Design review of a minibinder against a Rodentolepis nana septin

The target was the septin-type G domain-containing protein from Rodentolepis nana.

Target sequence: MKTLLMRHFMQDLIDVTHTKHYSNYRKNRLADVMQAANFNLQDGRDPLCQLDSERRAHQMKLDKLVEEMNQVYVEKVREREKRLKDSERDLTERIRQMQQQLELEAEDLTNARQTFNDERVAWEMENRDYADVSLLK

Starting minibinder: SPPERLRREALRIMARLQRAVYTSDDPIPELRELAIALKRIMAEPEVSMNTFRAASLLFTFIREEYPEAARGL

Predicted structure:
């Protein structure tokens, strides 16, 4: 009887102690995170000062997270830049295709003009011969 | 300006986050609201690099220490 009650009491004490310790850990971690976040929001001009060994270890983890998130931000910018470059390439190709089509249409027009001129000259040479004969008359 | 507005919003979120963690008996609903707002700030096209970093640090803290609040985010 007494042993069973003591065991349950000790387990309750352990649970309360773990909960309080974990809550204090979260508050300490939050303080480090907020200091790092505030540094970024103040344009990063003030360097962080002396840290004890535990705070230094947490700061090293935060530095790694910041570097990883910098890479996410750089990737986001690079993806936007790639989409813009691809769009520029597509537009350039459309312009090239339009230019090529205009060149083909200009060639067709030139050929049609040449054909018309050739037919006109031939007609004029035939009708000149008739006109000369008519005038001798 | 949108970068300055987002910076000030991040500062307000920091104050709310500290209050929720230090004083609230049940911080999860508030922390979830803050996590959602932080993700919105990070997604804004005009967010500055420094504000993005700050929002990411705060969001990561919520996700790691209060995963229930960040569920699905």
């Amino acid at each position: 009887m007494k042993t069973l009650l003591m065991r349950h009491f000790m387990q309750d004490l352990i649970d309360v102690t773990h909960t309080k310790h974990y809550s204090n850990y979260r508050k300490n971690r939050l303080a480090d995170v907020m200091q790092a976040a505030n540094f970024n929001l103040q344009d990063g001009r003030d360097p962080l000062c002396q840290l004890d060994s535990e705070r230094r270890a947490h700061q090293m983890k935060l530095d790694k997270l910041v570097e990883e998130m910098n890479q996410v931000y750089v990737e986001k910018v690079r993806e936007r830049e790639k989409r813009l470059k691809d769009s520029e390439r597509d537009l350039t190709e459309r312009i090239r295709q339009m230019q090529q089509q205009l060149e083909l249409e200009a060639e067709d027009l030139t050929n049609a003009r040449q054909t018309f001129n050739d037919e006109r000259v031939a007609w004029e040479m035939e009708n000149r011969d008739y006109a000369d004969v008519s005038l001798l008359k | 300006s949108p970068p300055e507005r987002l910076r000030r919003e991040a500062l307000r979120i920091m104050a709310r986050l500290q209050r929720a963690v230090y004083t609230s008996d049940d911080p999860i609903p508030e922390l979830r609201e803050l996590a959602i707002a932080l993700k919105r700030i990070m997604a804004e096209p005009e967010v500055s690099m420094n504000t993005f970093r700050a929002a990411s640090l705060l969001f990561t803290f919520i996700r790691e220490e209060y995963p229930e609040a960040a569920r699905g985010l």

Every structure and every statement about binding here came from computational prediction, and none from measurement.

Step 1 made Q18D and Y22I in the binder's first helix and left predicted binding about the same. Neither design could be placed reliably on the target, so there were no contacts to interpret. The starting design remained the parent, the design on which the next step was built.

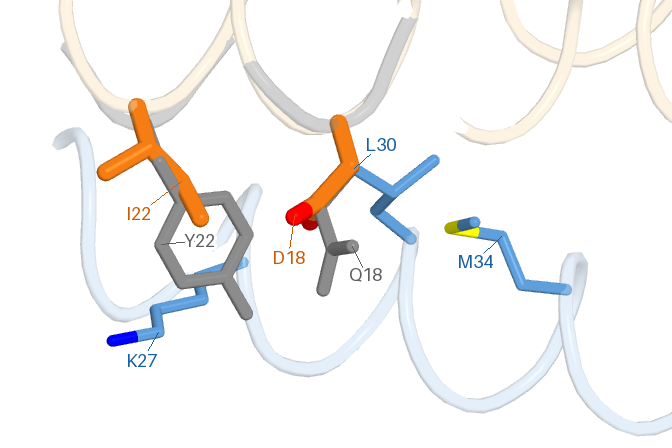
Q18D and Y22I near target K27, L30 and M34, with old side chains in gray, new ones in orange and target residues in blue. Here and below, any dashes link polar atoms that lie close in one sampled model; a bond that most other predictions lack is treated as absent in the text.

In step 2, E44Q in a loop and T51A in helix 3 were computed to be neutral. Removing a charge and a hydroxyl still gave no dependable model of the complex, and neither substitution was kept.

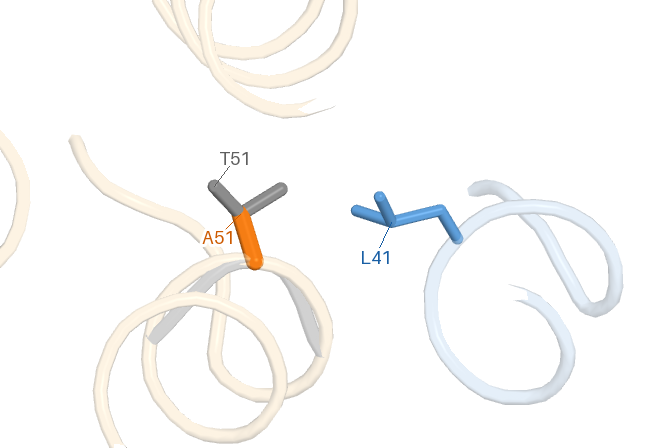
T51A beside target L41.

Step 3 paired L11F in helix 1 with L57Y in helix 3, with no appreciable effect on predicted binding. Trading these leucines for aromatic residues left the binder's placement uncertain, and the parent stood.

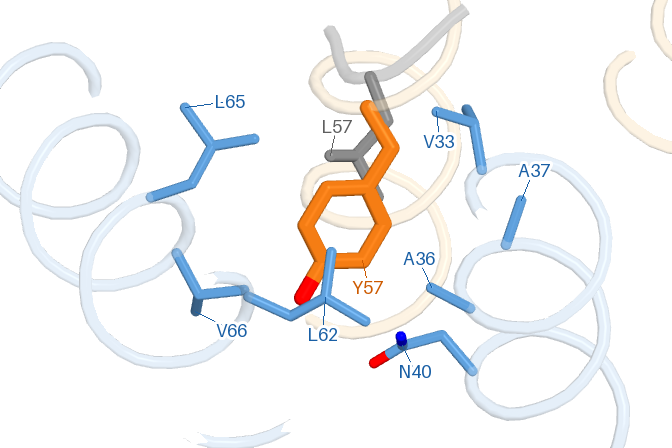
L57Y among target V33, A36, A37 and L62.

E64R and E65L, made at the end of helix 3 in step 4, were predicted to boost binding greatly. A well-defined complex now appeared. Binder R64 lay against target M69, N70 and Y73 and hydrogen-bonded to N70. Binder L65 nestled among target Y25, R26, R29 and M69, with a backbone hydrogen bond to R26. This patch of rings, methionine and arginine stems probably suited the new side chains better than two carboxylates, though their separate contributions were unresolved. This design became the parent.

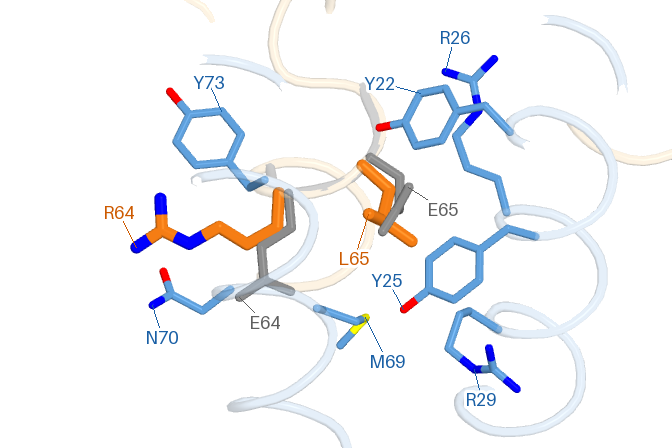
E64R and E65L with target Y25, R26, R29, M69, N70 and Y73.

Step 5 introduced R7K in helix 1 and N50Q in helix 3, a pair computed to be favorable. Binder position 7 exchanged a hydrogen bond to the target L41 backbone for packing on that residue, while staying near the like charge of target R45. Binder N50 had touched target N40 and hydrogen-bonded to D43, whereas Q50 rested against L41 and D43. Elsewhere, binder R53 reached target N40 and binder L65 reached target V72, while binder A10 and T51 left L41. These mixed changes offered no single explanation. Both substitutions were carried forward.

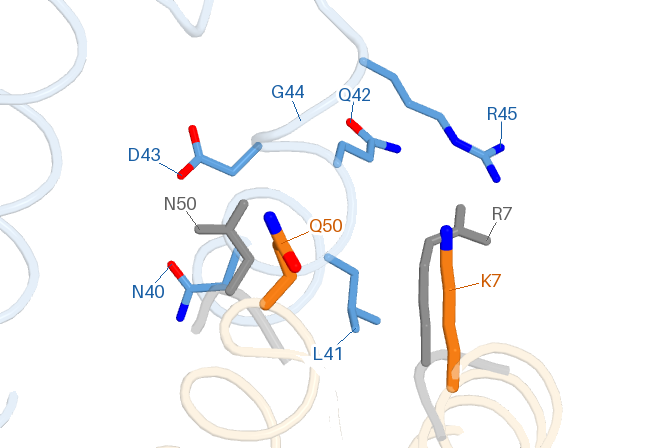
R7K and N50Q around target N40, L41, D43 and R45.

With M14F in helix 1 and the reversion Q50N, the step 6 design was expected to be a much weaker binder. Binder M14 had lain against target M34 and A37, but the variant had no reliable placement and was dropped. Since N50 had been compatible with a defined complex in step 4, the rigid ring at 14 was the likelier cause.

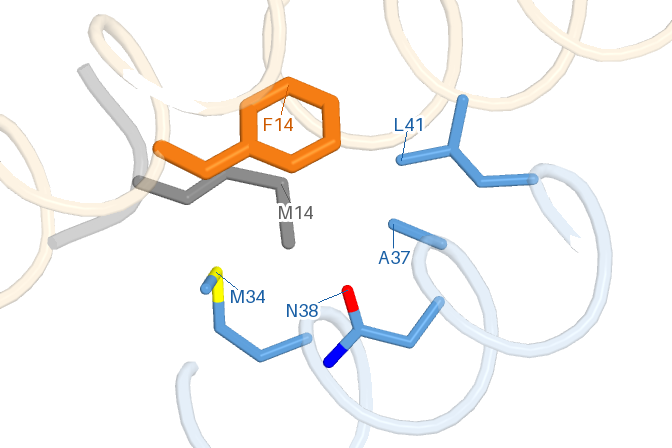
M14F near target M34, A37, N38 and L41.

Step 7 made A54H and L57F in helix 3, which were predicted to diminish binding sharply. In the parent, A54 faced target A37 and L41, and L57 met target V33, A36 and L62. The variant could not be docked with confidence, perhaps because the larger side chains held the helices apart. The parent was retained.

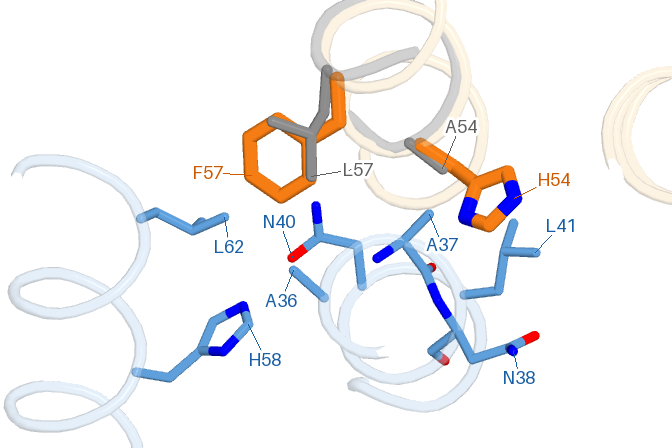
A54H and L57F near target A36, A37, L41 and L62.

The reversions K7R and R64E in step 8 were computed to be strongly unfavorable and were discarded. Binder R7 regained its hydrogen bond to the target L41 backbone. E64, however, only grazed target N70 and V74, losing the arginine's hydrogen bond and its packing on M69 and Y73. Binder L57 also came away from target V33 and L62. The losses suggested a role for R64, although this step did not isolate it.

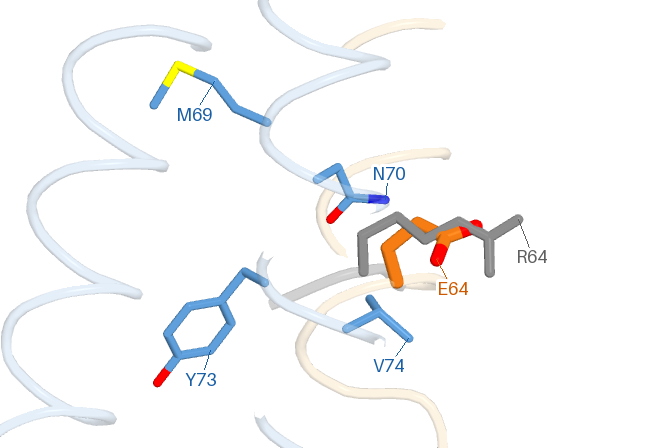
R64E with target M69, N70, Y73 and V74.

Step 9 combined L17F in helix 1 with A54L and was predicted to diminish binding greatly. Binder L17 had touched target L30, and A54 had fitted against target A37 and L41, but no trustworthy complex remained. As in step 7, crowding at position 54 was plausible, with the accompanying phenylalanine also a suspect. Neither substitution was kept.

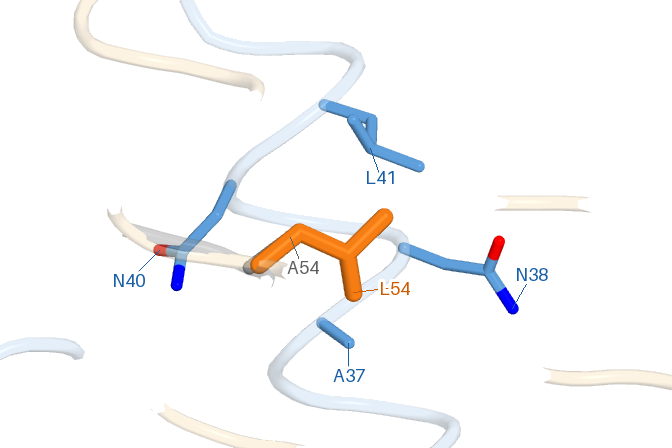
A54L beside target A37, N38, N40 and L41.

Step 10, M14E with L17I, gave what was expected to be a weaker binder, so the parent stayed. Binder I17 still met target L30. E14 kept the methionine's contact with target M34 but lost A37, as did binder L58. A carboxylate was probably a poor match for this nonpolar stretch of the target helix.

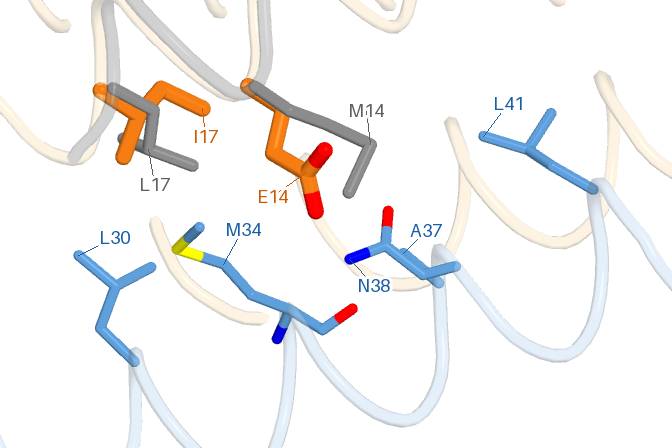
M14E and L17I facing target L30, M34 and A37.

L17A and V21I, both in helix 1, left predicted binding essentially unchanged in step 11. Binder A17 scarcely reached target L30, while I21 held L30 but lost the valine's contact with target K27. New packing, including binder Q18 on L30 and M14 on target L41, may have compensated. The pair was not adopted.

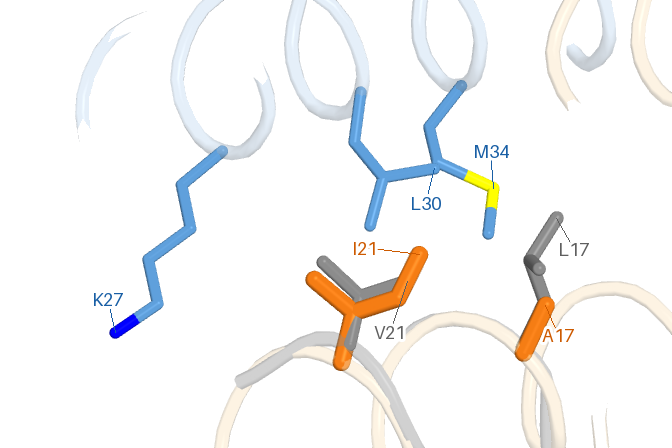
L17A and V21I with target K27, L30 and M34.

Step 12 made L65F and, in the following loop, Y66D, and was computed to be highly unfavorable. Binder F65 kept most of the leucine's neighbors, gaining target Y22 but losing V72. D66 formed a salt bridge with target R26, against which the tyrosine had rested. Meanwhile, binder V21 and Y22 lost their hold on target K27, and L57 left target V33. The new interactions apparently did not repay a disturbed fit elsewhere, and the parent was kept.

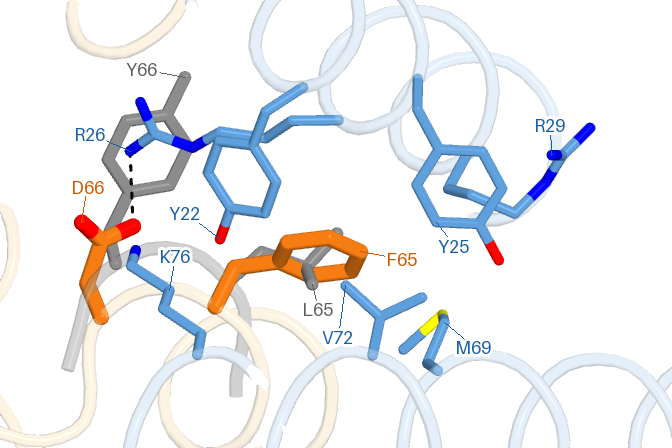
L65F and Y66D among target Y22, Y25, R26, R29, M69 and V72.

In step 13, Q50S and F61Y in helix 3 were computed to make little difference. Binder S50 replaced the glutamine's packing with a hydrogen bond to the target N40 backbone. Y61 preserved the ring's contacts with target R29, L30, V33 and M69 and added a hydrogen bond to the R26 backbone. The new bonds may only have replaced bonds to water. The parent did not change.

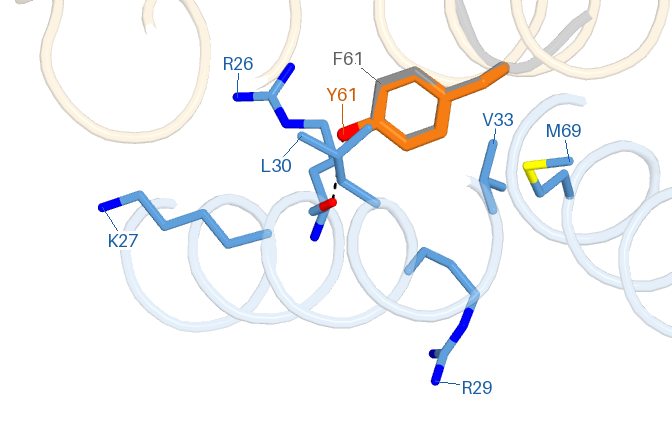
F61Y with target R26, R29, L30, V33 and M69.

Step 14 brought L11Y and Y66E, which were predicted to diminish binding severely and were set aside. Binder L11 had contacted target L41, and Y66 target R26, but the variant had no dependable position on the target. Either added bulk at 11 or, as in step 12, an acid replacing the ring at 66 could have been responsible.

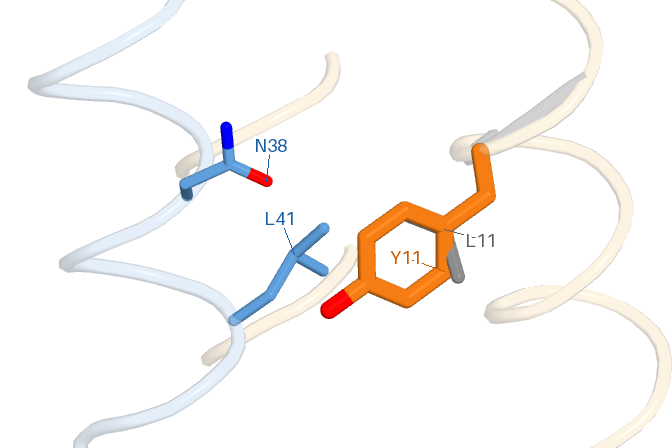
L11Y near target N38 and L41.

With L11S in helix 1 and R53E in helix 3, the step 15 design was expected to be a stronger binder. S11 gave up most of the leucine's contact with target L41. Binder R53 had leaned on target N40 near the like charge of target R55, whereas E53 hydrogen-bonded to N40. Binder K7 gained a salt bridge to target D43, and Q50 a backbone hydrogen bond to N40, although binder E4 now lay near the like charge of D43. Relief of the arginine repulsion and better polar pairing plausibly outweighed the costs. This design became the parent.

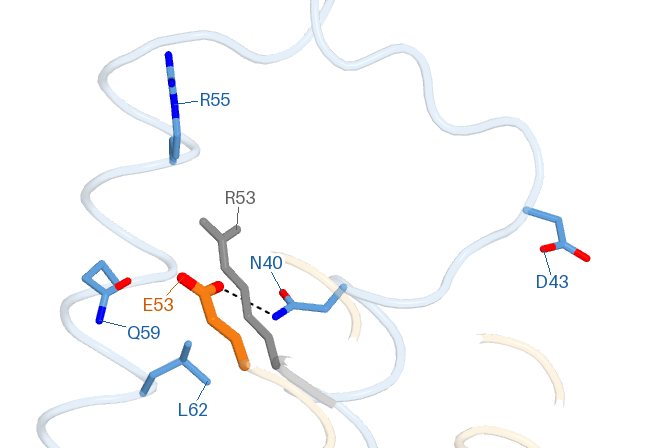
R53E with target N40, D43 and R55.

V21N and Q50A in step 16's place were not yet tried; that step made Q50K and L65I, which were computed to be very unfavorable. Binder Q50 had bonded to target N40, and binder L65 had filled the patch around target Y25, R29 and M69, but the variant could not be placed reliably. A β-branched side chain may have fitted that patch poorly, or the added positive charge may have upset the contacts near N40. The parent stood.

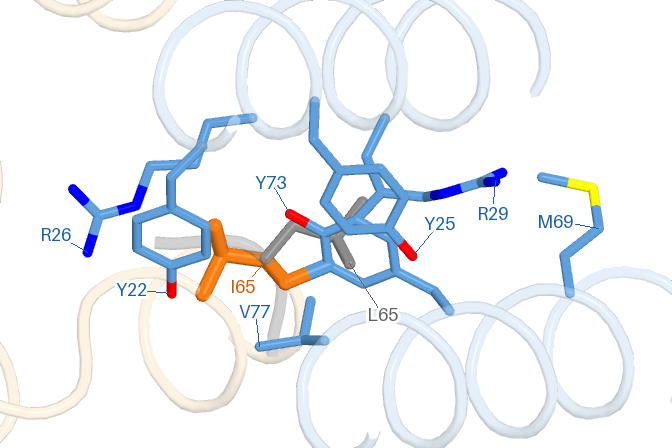
Binder L65I among target Y25, R26, R29 and M69.

Step 17 made V21N and Q50A and was predicted to diminish binding substantially. Binder N21 made no lasting contact where valine had met target K27 and L30, and A50 merely brushed target N40. The binder shifted, forming a salt bridge from E4 to target R45 and hydrogen bonds from S11 to target N38 and Q42, while M14 left target A37 and L17 left L30. The polar gains seemed unable to replace the lost packing, and the variant was dropped.

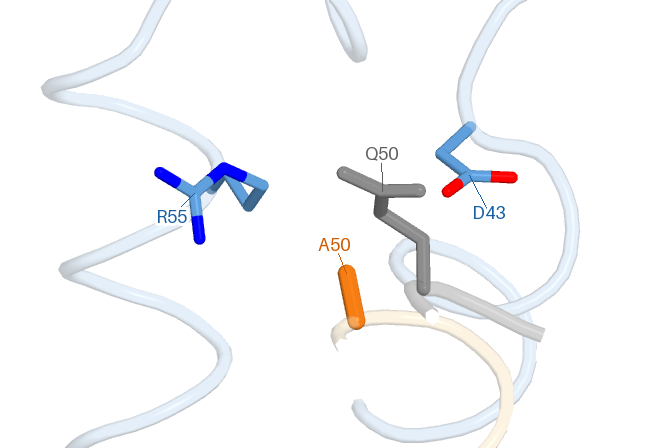
Q50A near target D43 and R55.

Step 18 paired K7R with the loop substitution P67E, giving what was expected to be a far weaker binder. R7 still touched target L41 but lacked the lysine's salt bridge to target D43 and hydrogen bond to the Q42 backbone. E67 found no stable partner, whereas proline had rested on target Y73. The binder moved, and its Q50 and E53 lost their hydrogen bonds to target N40. Either substitution could have driven the shift, and neither was kept.

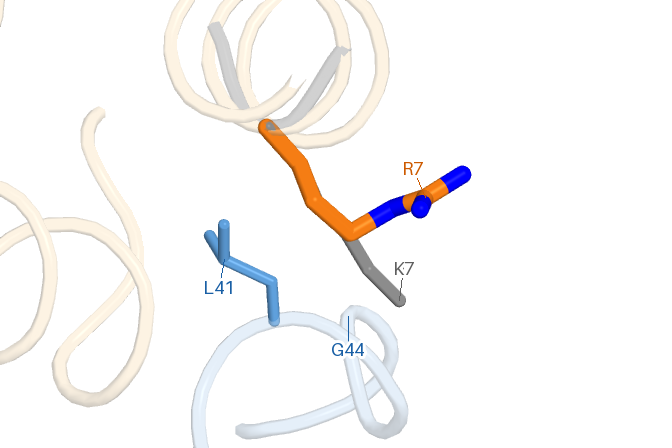
K7R beside target L41 and G44.

The best design was that of step 15, carrying R7K, L11S, N50Q, R53E, E64R and E65L. It had a confidently modelled interface and was expected to be a much stronger binder than the start.

Final sequence: SPPERLKREASRIMARLQRAVYTSDDPIPELRELAIALKRIMAEPEVSMQTFEAASLLFTFIRRLYPEAARGL

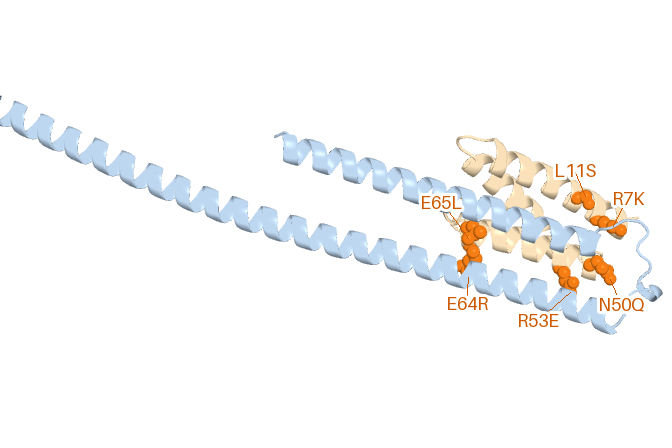
The final complex, with the target in pale blue, the binder in pale orange and side chains that differ from the start as orange spheres.

Overall, the predictions favored a binder that anchored the end of helix 3 between the target's helices. That meant leucine at 65 against target Y25, R26, R29 and M69, arginine at 64 reaching target N70 and Y73, and phenylalanine or tyrosine at 61, followed by Y66 and P67 in the loop. Along target L30 to L41 they favored nonpolar side chains at binder 14, 21 and 57 and a small alanine at 54, while 17 tolerated alanine alongside V21I. Around target N40 and D43 they favored polar partners: lysine at 7, glutamine or serine at 50, and glutamate at 53 together with serine at 11.

The predictions disfavored designs with added bulk at binder 54, new rings at 11 or 14, acids at 14, 64, 66 or 67, asparagine at 21, or phenylalanine or isoleucine at 65. Because all substitutions came in pairs, each single-position preference remained an inference. New hydrogen bonds and salt bridges did not rescue predicted binding in steps 12 and 17, where packing along the target helix was lost.